Minibinder design against a Shimazuella DUF1811 family protein

The target is a DUF1811 family protein from Shimazuella, or possibly one domain of it.

Target sequence: MKRYSQMTPEELTSSIKELEKELIEAKKNKLESNAAILKQKINLAKAYLIDPQTIQLELKYEIEGESGLFQVEYLNGIYAWGTFNGKIEKEAFPLSLLKPIDEN

Starting binder, a helical minibinder of 74 residues: GITAEQLLARIEAAIEELEEFPDEDETDFKVSLLQLKQLKERIRENGERDLDYYRRRFERLAGIAAYYIEVARQ

This is the structural model for those sequences.
Amino acid sequence: MKRYSQMTPEELTSSIKELEKELIEAKKNKLESNAAILKQKINLAKAYLIDPQTIQLELKYEIEGESGLFQVEYLNGIYAWGTFNGKIEKEAFPLSLLKPIDEN
Amino acid sequence: GITAEQLLARIEAAIEELEEFPDEDETDFKVSLLQLKQLKERIRENGERDLDYYRRRFERLAGIAAYYIEVARQ
């Protein structure tokens, strides 16, 4: 299997489509652990399609599946590093999980 | 639910598996491995506190780890 980091946008899009078919099948068959893994592979593959320049440093984002606002401090590869409000622990999320918000 | 000891065991297993098939030239692999190691340390510091939060973090990281293991075995 070719690494997502080495794929063209067309190859990534094709891989994501195949993963999405597998996710539908896993959900249909109630294979929850497999579905969770497939969702993360899709999120990872999608992160390689995100233009890092669309992510604004020091801005706050929602993270898919998490509560609270995440302030992006820096980017490294396909990861955004930052902190949630009121916490000092630095965390990283694939860029595909960052959801823009309307404030600021 | 899962105990801190059980979650740590799962994290250690994931770290061990990734270290068996390291992708040293891949920055994103190294970040994923670092996050697992940081998560282990944080659980050891906090014990059972925030365990549900750490379980969710591990679920994400485990899925990414599964991807790297599949790449290594292909």
């Amino acid at each position: 299997m070719k690494r997502y980091s080495q794929m063209t946008p067309e190859e990534l899009t094709s891989s994501i489509k195949e993963l999405e078919k597998e996710l539908i099948e896993a959900k249909k068959n109630k294979l929850e652990s497999n579905a969770a893994i497939l969702k993360q592979k899709i999120n990872l593959a999608k992160a390689y399609l995100i233009d890092p320049q669309t992510i604004q440093l020091e801005l706050k984002y929602e993270i898919e599946g998490e509560s609270g606002l995440f302030q992006v401090e820096y980017l490294n590869g396909i990861y955004a590093w930052g902190t949630f409000n009121g916490k000092i622990e630095k965390e990283a999320f694939p860029l595909s999980l960052l959801k823009p918000i309307d404030e600021n | 639910g899962i105990t801190a000891e059980q979650l740590l065991a799962r994290i250690e297993a994931a770290i061990e598996e990734l270290e068996e098939f390291p992708d040293e030239d891949e920055t994103d692999f190294k970040v994923s491995l670092l996050q697992l190691k940081q998560l282990k340390e944080r659980i050891r510091e906090n014990g059972e506190r925030d365990l549900d939060y750490y379980r969710r973090r591990f679920e994400r990281l485990a899925g990414i780890a599964a991807y790297y293991i599949e790449v290594a075995r292909q």

The site on the target takes in the N-terminal residues Met1, Arg3 and Tyr4, a helical face running from Ile37 to Tyr48, and strands bearing Tyr79, Trp81 and Phe93. Nearby are the acidic Glu66, Glu89 and Glu91. The binder approaches with its second and third helices and the loop before them.

All structures and outcomes here come from computation, and none has been measured. Each variant is built on the running best and compared with it. Mutated residues belong to the binder, and the partners they contact belong to the target.

1. R57E+E59A. In the third helix, Arg57 forms salt bridges with target Glu66 and Glu91 and lies against Phe93, while Glu59 touches Ala36. Relative to the starting design, the pair is predicted to strongly disfavor complex formation. Ala59 has no stable partner, and Glu57 puts a negative charge beside both target glutamates. Repulsion is a likely cause, though the mutations are not tested separately.

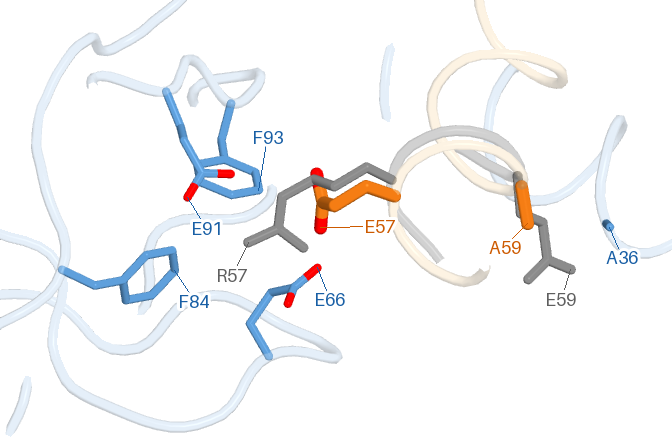
R57E+E59A near target Ala36, Glu66, Glu91 and Phe93, with old side chains gray, new ones orange and target residues blue. The close-ups each come from a single predicted structure, whose polar contacts are dashed; some don't hold up in repeat predictions, and the text doesn't count them.

2. D28Q+A66V. Asp28, in the second helix, hydrogen-bonds to target Tyr48 and the Ile78 backbone and touches Tyr79. Ala66, in the third, meets Ile37. The variant probably binds worse, according to the prediction. Val66 keeps the Ile37 contact, but Gln28 trades both hydrogen bonds for one to the Asn76 backbone. The longer side chain may fit poorly in a spot suited to aspartate.

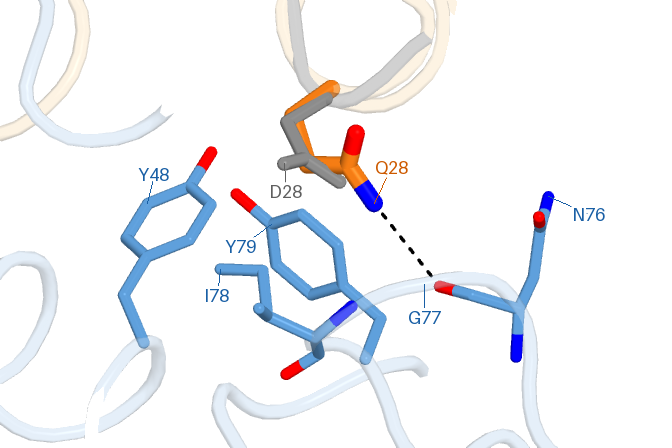
D28Q with target Tyr48, Asn76, Ile78 and Tyr79.

3. Q38E+I64L. Gln38, in the second helix, grazes target Trp81 and Lys90, and Ile64, in the third, only brushes Gln40, Leu44, Tyr79 and Pro94. The change is predicted to hurt binding badly. Glu38 remains marginal and Leu64 sits closer against Gln40 and Leu44, while binder Arg57 loses its bridge to Glu66 and binder Asp28 its bond to Ile78. The local contacts do not explain so large a loss.

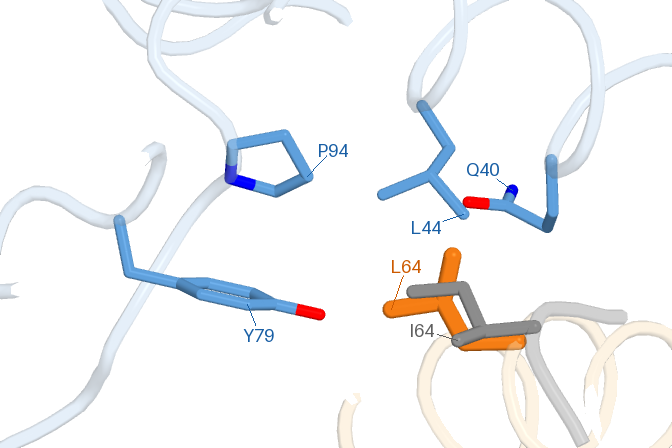
I64L with target Gln40, Leu44, Tyr79 and Pro94.

4. R57L+Y67S. Arg57 pairs with the target's glutamates. Tyr67, in the third helix, nestles among Met1, Tyr4, Lys41 and Leu44 and hydrogen-bonds to the Tyr4 backbone. Predicted affinity falls sharply. Both replacements make only glancing contact. Leucine cannot form salt bridges and serine cannot fill the space of a ring, so either could be responsible.

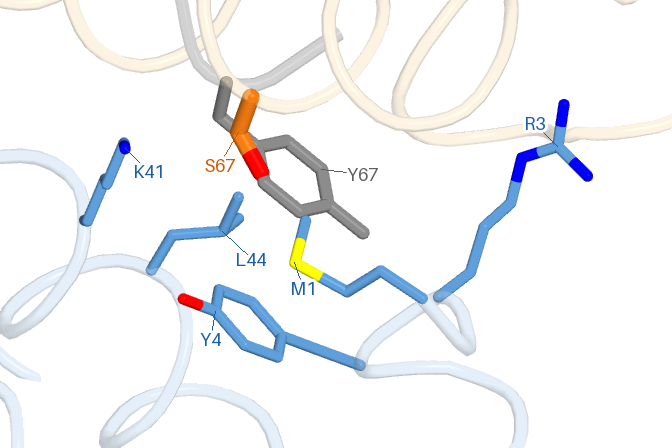
Y67S with target Met1, Tyr4, Lys41 and Leu44.

5. D28R+E59A. Asp28 bonds to target Tyr48 and Ile78, and Glu59 rests against Ala36. In the model, the pair seems to strongly disfavor complex formation. Ala59 just reaches Gln40. Arg28 gives up the hydrogen bonds and sits near target Arg3, which also loses its bridge to binder Asp23. Positive charge appears to be a poor match here.

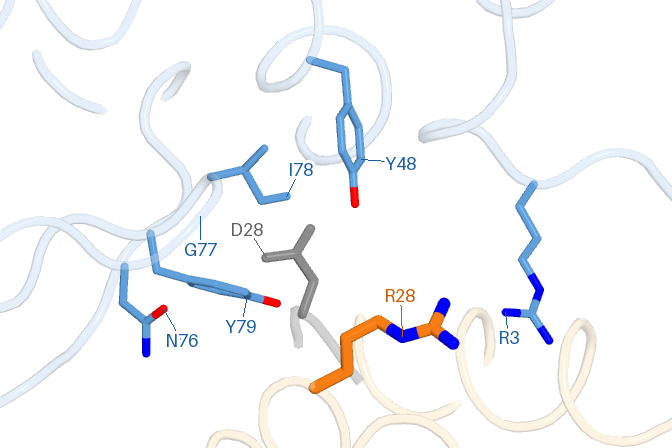
D28R with target Arg3, Tyr48, Ile78 and Tyr79.

6. E26D+E59A. Glu26, in the loop before the second helix, hydrogen-bonds to target Ser5 and Tyr48, and Glu59 touches Ala36. The variant is expected to bind better and becomes the running best. Asp26 forms a salt bridge with Arg3, whereas Ala59 makes little contact. The shorter acid plausibly places its charge well for Arg3. E59A also appears in variants 1 and 5, which suggests their other mutations cause those losses.

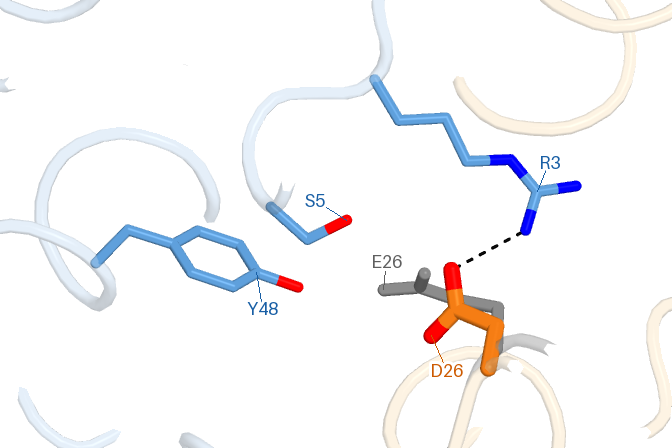
E26D with target Arg3, Ser5 and Tyr48.

7. D23K+R42G. Loop residue Asp23 has a salt bridge to target Arg3. Arg42, in the second helix, has one to Glu89 and also bonds to the Lys90 backbone. The change greatly hurts computed binding. Neither new residue holds a steady contact, and the binder adopts a different pose. The two charge pairs may help fix its orientation, and glycine may also loosen the helix.

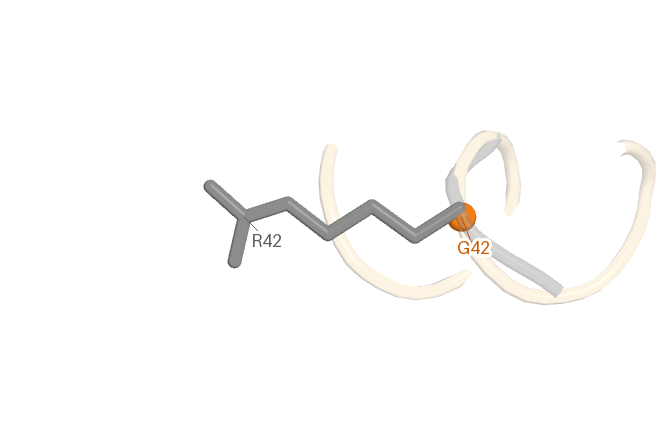
R42G, with the old binder laid onto the new pose and no target residue near enough to draw.

8. R57Y+I64N. Arg57 bridges target Glu66 and Glu91, and Ile64 lightly touches Gln40, Leu44 and Tyr79. Predicted affinity drops steeply. Tyr57 merely skims Glu91 and Ala92, while Asn64 hydrogen-bonds to Gln40 and meets Leu44. That bond apparently cannot offset removing the arginine, placing a polar group beside a leucine, or both.

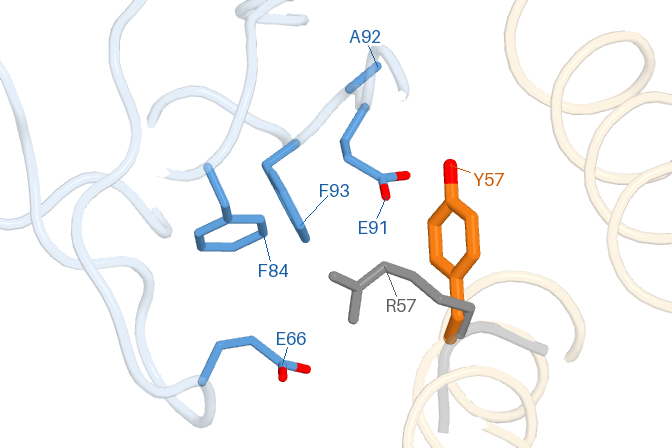
R57Y with target Glu66, Glu91, Ala92 and Phe93.

9. D23E+R57P. Asp23 pairs with target Arg3, and Arg57 with Glu66 and Glu91. Relative to the running best, this variant is predicted to form the complex far less readily. Glu23 preserves the Arg3 bridge, but Pro57 has no lasting contact. Proline is the likelier culprit, since it removes the charge and tends to distort a helix.

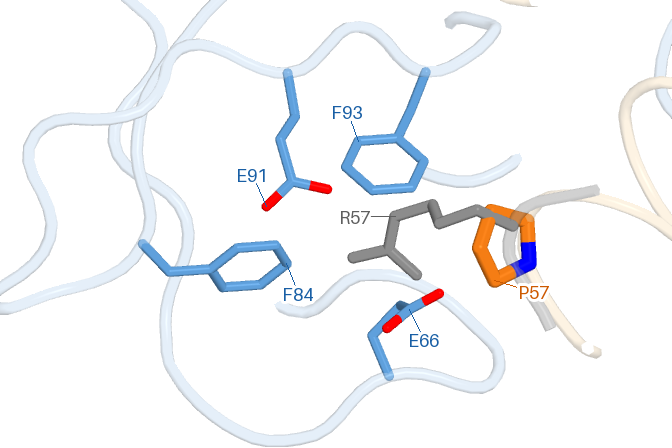
R57P with target Glu66, Glu91 and Phe93.

10. S32I+R60F. Ser32, in the second helix, hydrogen-bonds to target Tyr79. Arg60, in the third, lies across Gln40, Phe93 and Leu97 and bridges to Glu66. The variant probably binds worse, as modelled. Ile32 touches Tyr79 without the bond, and Phe60 meets Gln40, Pro94 and Leu97 but not Phe93. Neither Phe60 nor binder Arg57 pairs with Glu66. The rigid ring may fit this patch too poorly to repay those losses.

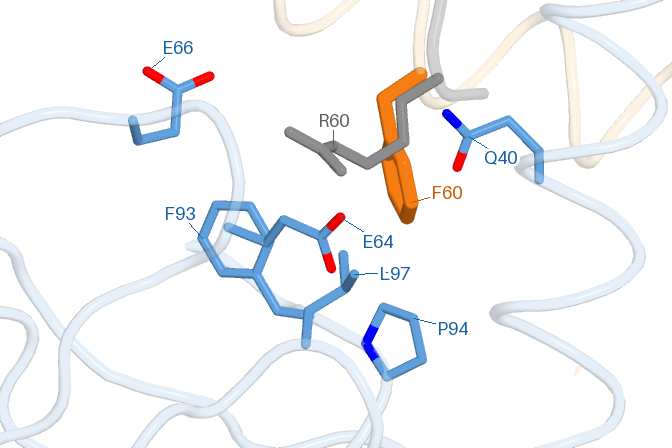
R60F with target Gln40, Glu66, Phe93, Pro94 and Leu97.

11. Q38I+Y67F. Gln38 is on the fringe of target Trp81 and Lys90, and Tyr67 has its ring contacts and its bond to the Tyr4 backbone. The change is expected to hurt binding. Ile38 stays peripheral. Phe67 keeps the ring contacts and adds Arg3 but loses the hydrogen bond, hinting that the hydroxyl matters, although Q38I may contribute.

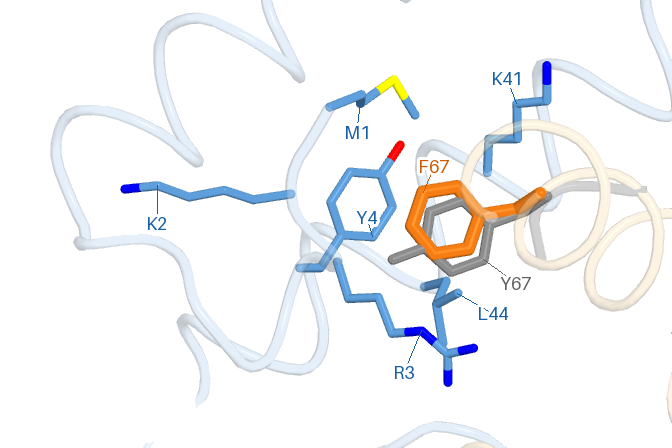
Y67F with target Met1, Arg3, Tyr4, Lys41 and Leu44.

12. V31T+Q35L. In the second helix, Val31 rests on target Tyr79 and Trp81, and Gln35 on Ala92. Predicted affinity goes up, and both mutations are carried forward. Thr31 keeps the same partners as valine, while Leu35 spans Tyr79, Trp81 and Ala92. Covering these aromatic rings with a nonpolar side chain is the likely benefit, though neither mutation is tested alone.

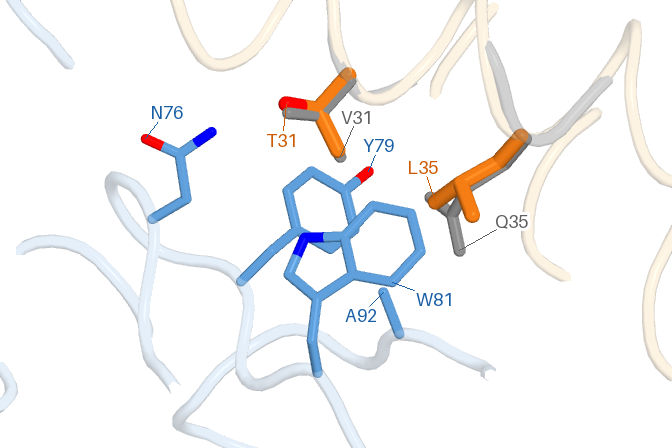
V31T+Q35L with target Tyr79, Trp81 and Ala92.

13. T31V+Y67L. Thr31 touches target Tyr79 and Trp81, and Tyr67 sits between the target's N-terminus and its helical face. The pair seems, in the prediction, to disfavor complex formation strongly. Val31 retains its contacts, but Leu67 reaches only Tyr4 and Lys41, losing Met1, Leu44 and the hydrogen bond. As with serine and phenylalanine, the replacement seems to supply only part of what tyrosine does.

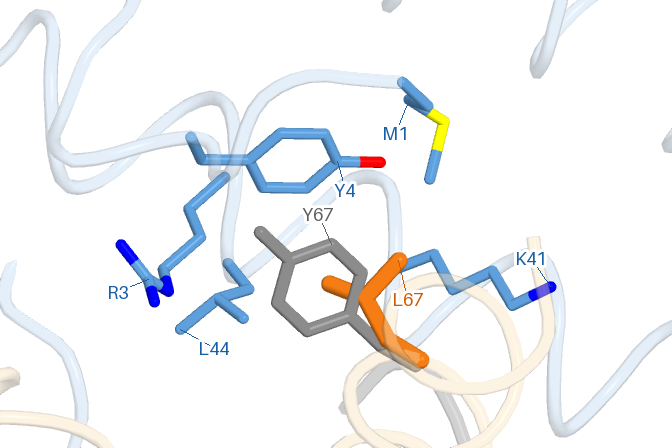
Y67L with target Met1, Tyr4, Lys41 and Leu44.

14. D26V+L35I. Asp26 pairs with target Arg3, and Leu35 covers Tyr79, Trp81 and Ala92. The variant is predicted to bind worse. Ile35 has the same partners as leucine, whereas Val26 has no stable one. The missing salt bridge is the simplest explanation, although isoleucine's branching may also matter.

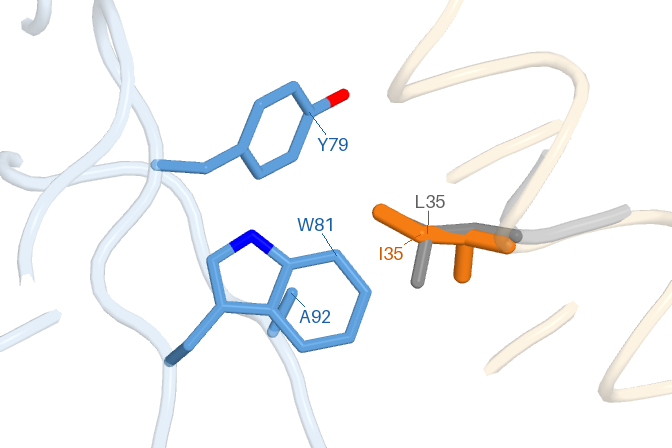
L35I with target Tyr79, Trp81 and Ala92.

15. I2L+R60I. Ile2, at the binder's N-terminus, has no steady contact. Arg60 now touches target Gln40, bridges to Glu66 and bonds to the Glu64 backbone. The change helps modelled binding, and this variant becomes the running best. Leu2 stays clear of the target, while Ile60 settles against Gln40, Phe93 and Leu97. A compact aliphatic group may suit this patch better than arginine or phenylalanine. The gain comes even though binder Arg57 loses both salt bridges, so those are evidently dispensable in this setting.

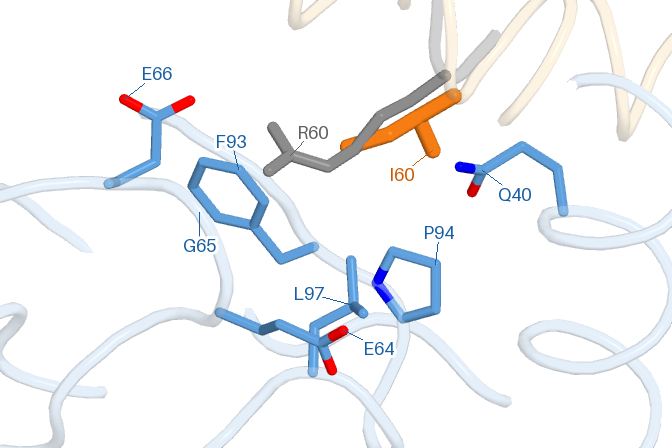
R60I with target Gln40, Glu66, Phe93 and Leu97.

16. T27R+S32N. Thr27, early in the second helix, grazes target Asn76, and Ser32 bonds to Tyr79. Predicted affinity stays about the same, so the running best is kept. Arg27 leans on Gly77, and Asn32 only brushes Tyr79. The serine's hydrogen bond may be worth little, or the new contact may compensate.

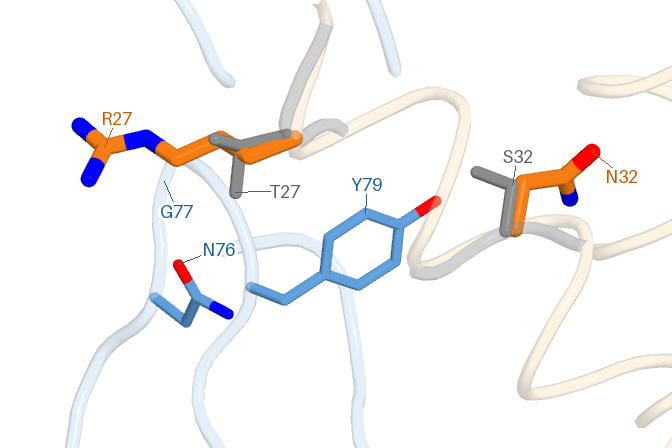
T27R+S32N with target Asn76, Gly77 and Tyr79.

17. S32L+L34A. Ser32 bonds to target Tyr79, and nearby Leu34 lies against Trp81. The pair seems to leave computed complex formation about unaffected and is not adopted. Leu32 scarcely reaches Tyr79, and Ala34 loses Trp81. Both original contacts look secondary, perhaps because binder Thr31 and Leu35 already cover those rings.

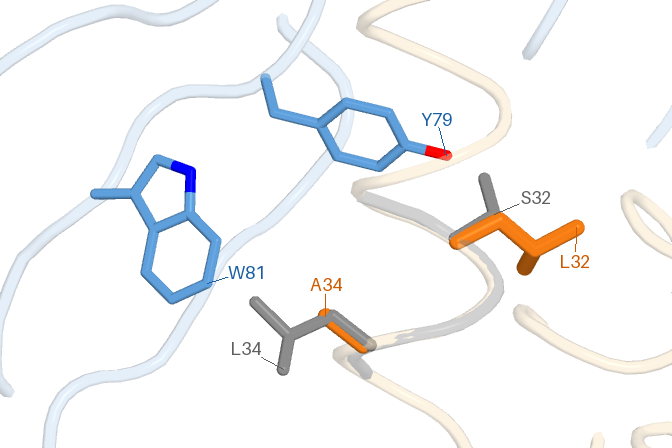
S32L+L34A with target Tyr79 and Trp81.

18. L35Y+A66L. Leu35 spans target Tyr79, Trp81 and Ala92, and Ala66 is only just in reach of Ile37. The variant probably binds worse, by the model's estimate. Leu66 engages Ile37 and Lys41, but Tyr35 retains only Ala92, and binder Leu34 also leaves Trp81. Tyrosine may be too bulky to sit against the target's rings.

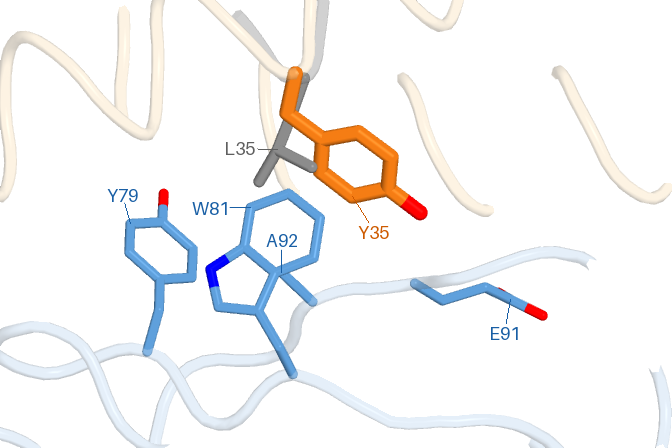
L35Y with target Tyr79, Trp81 and Ala92.

19. S32N+Y53K. Ser32 bonds to target Tyr79. Tyr53, in the third helix, lies against Glu66 and Glu91 and hydrogen-bonds to the latter. The change is predicted to be roughly neutral for binding and is not kept. Asn32 again makes slight contact, Lys53 bridges to Glu89, and binder Arg57 regains its bridges to Glu66 and Glu91. This acidic surface seems to accept alternative arrangements of polar partners.

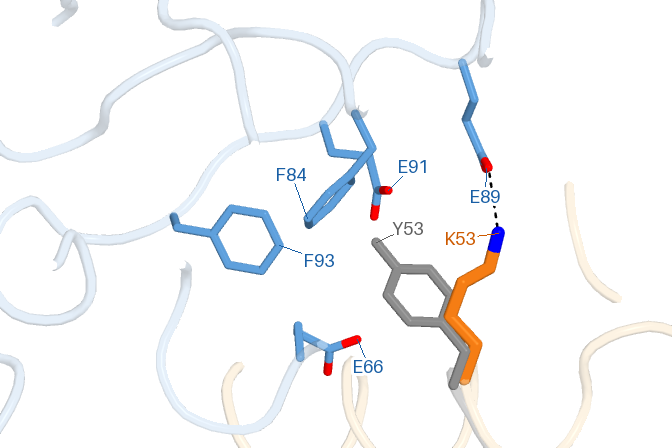
Y53K with target Glu66, Glu89 and Glu91.

The best design overall is variant 15, which carries I2L+E26D+V31T+Q35L+E59A+R60I. It is predicted to bind far better than the starting design, and its interface is modelled with confidence.

Final binder: GLTAEQLLARIEAAIEELEEFPDEDDTDFKTSLLLLKQLKERIRENGERDLDYYRRRFAILAGIAAYYIEVARQ

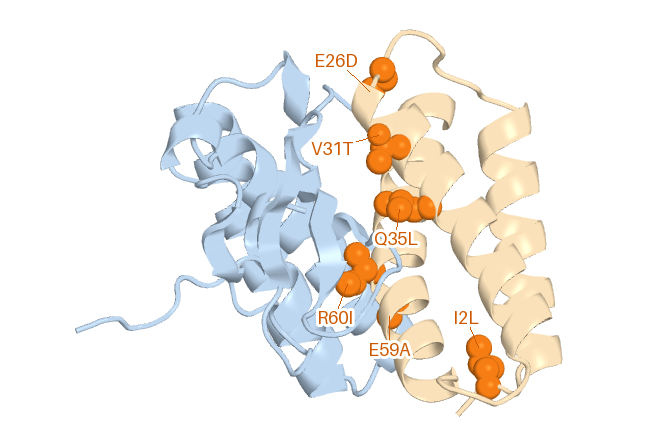
The whole final complex, with the target pale blue, the binder pale orange and side chains that differ from the start as orange spheres.

What the target wants from a binder is inferred from paired mutations, so individual preferences are tentative. The predictions favor medium-sized aliphatic side chains on two nonpolar patches: Leu35, alongside Thr31, over target Tyr79, Trp81 and Ala92, and Ile60 against target Gln40, Phe93 and Leu97. Variants with aromatic rings at binder position 35 or 60 fare worse. Position 67 does favor a ring, specifically tyrosine, which fills the space by target Met1, Tyr4 and Leu44 and bonds to the backbone.

Around these patches, the predictions favor matching charge. Binder Asp23 and Asp26 face target Arg3, Asp28 bonds to target Tyr48 and Ile78, and Glu70 pairs with target Lys41. Binder Arg42, Arg56 and Arg57 face the region around target Glu66, Glu89 and Glu91. Every variant replacing Arg57 fares far worse, although in the final design it contacts target Ala92 and Phe93 instead of forming salt bridges. Binder positions 27, 32, 34 and 53 appear more tolerant. The predictions argue against positive charge near target Arg3, negative charge near its glutamates, and proline or glycine at contact positions in the binder's helices.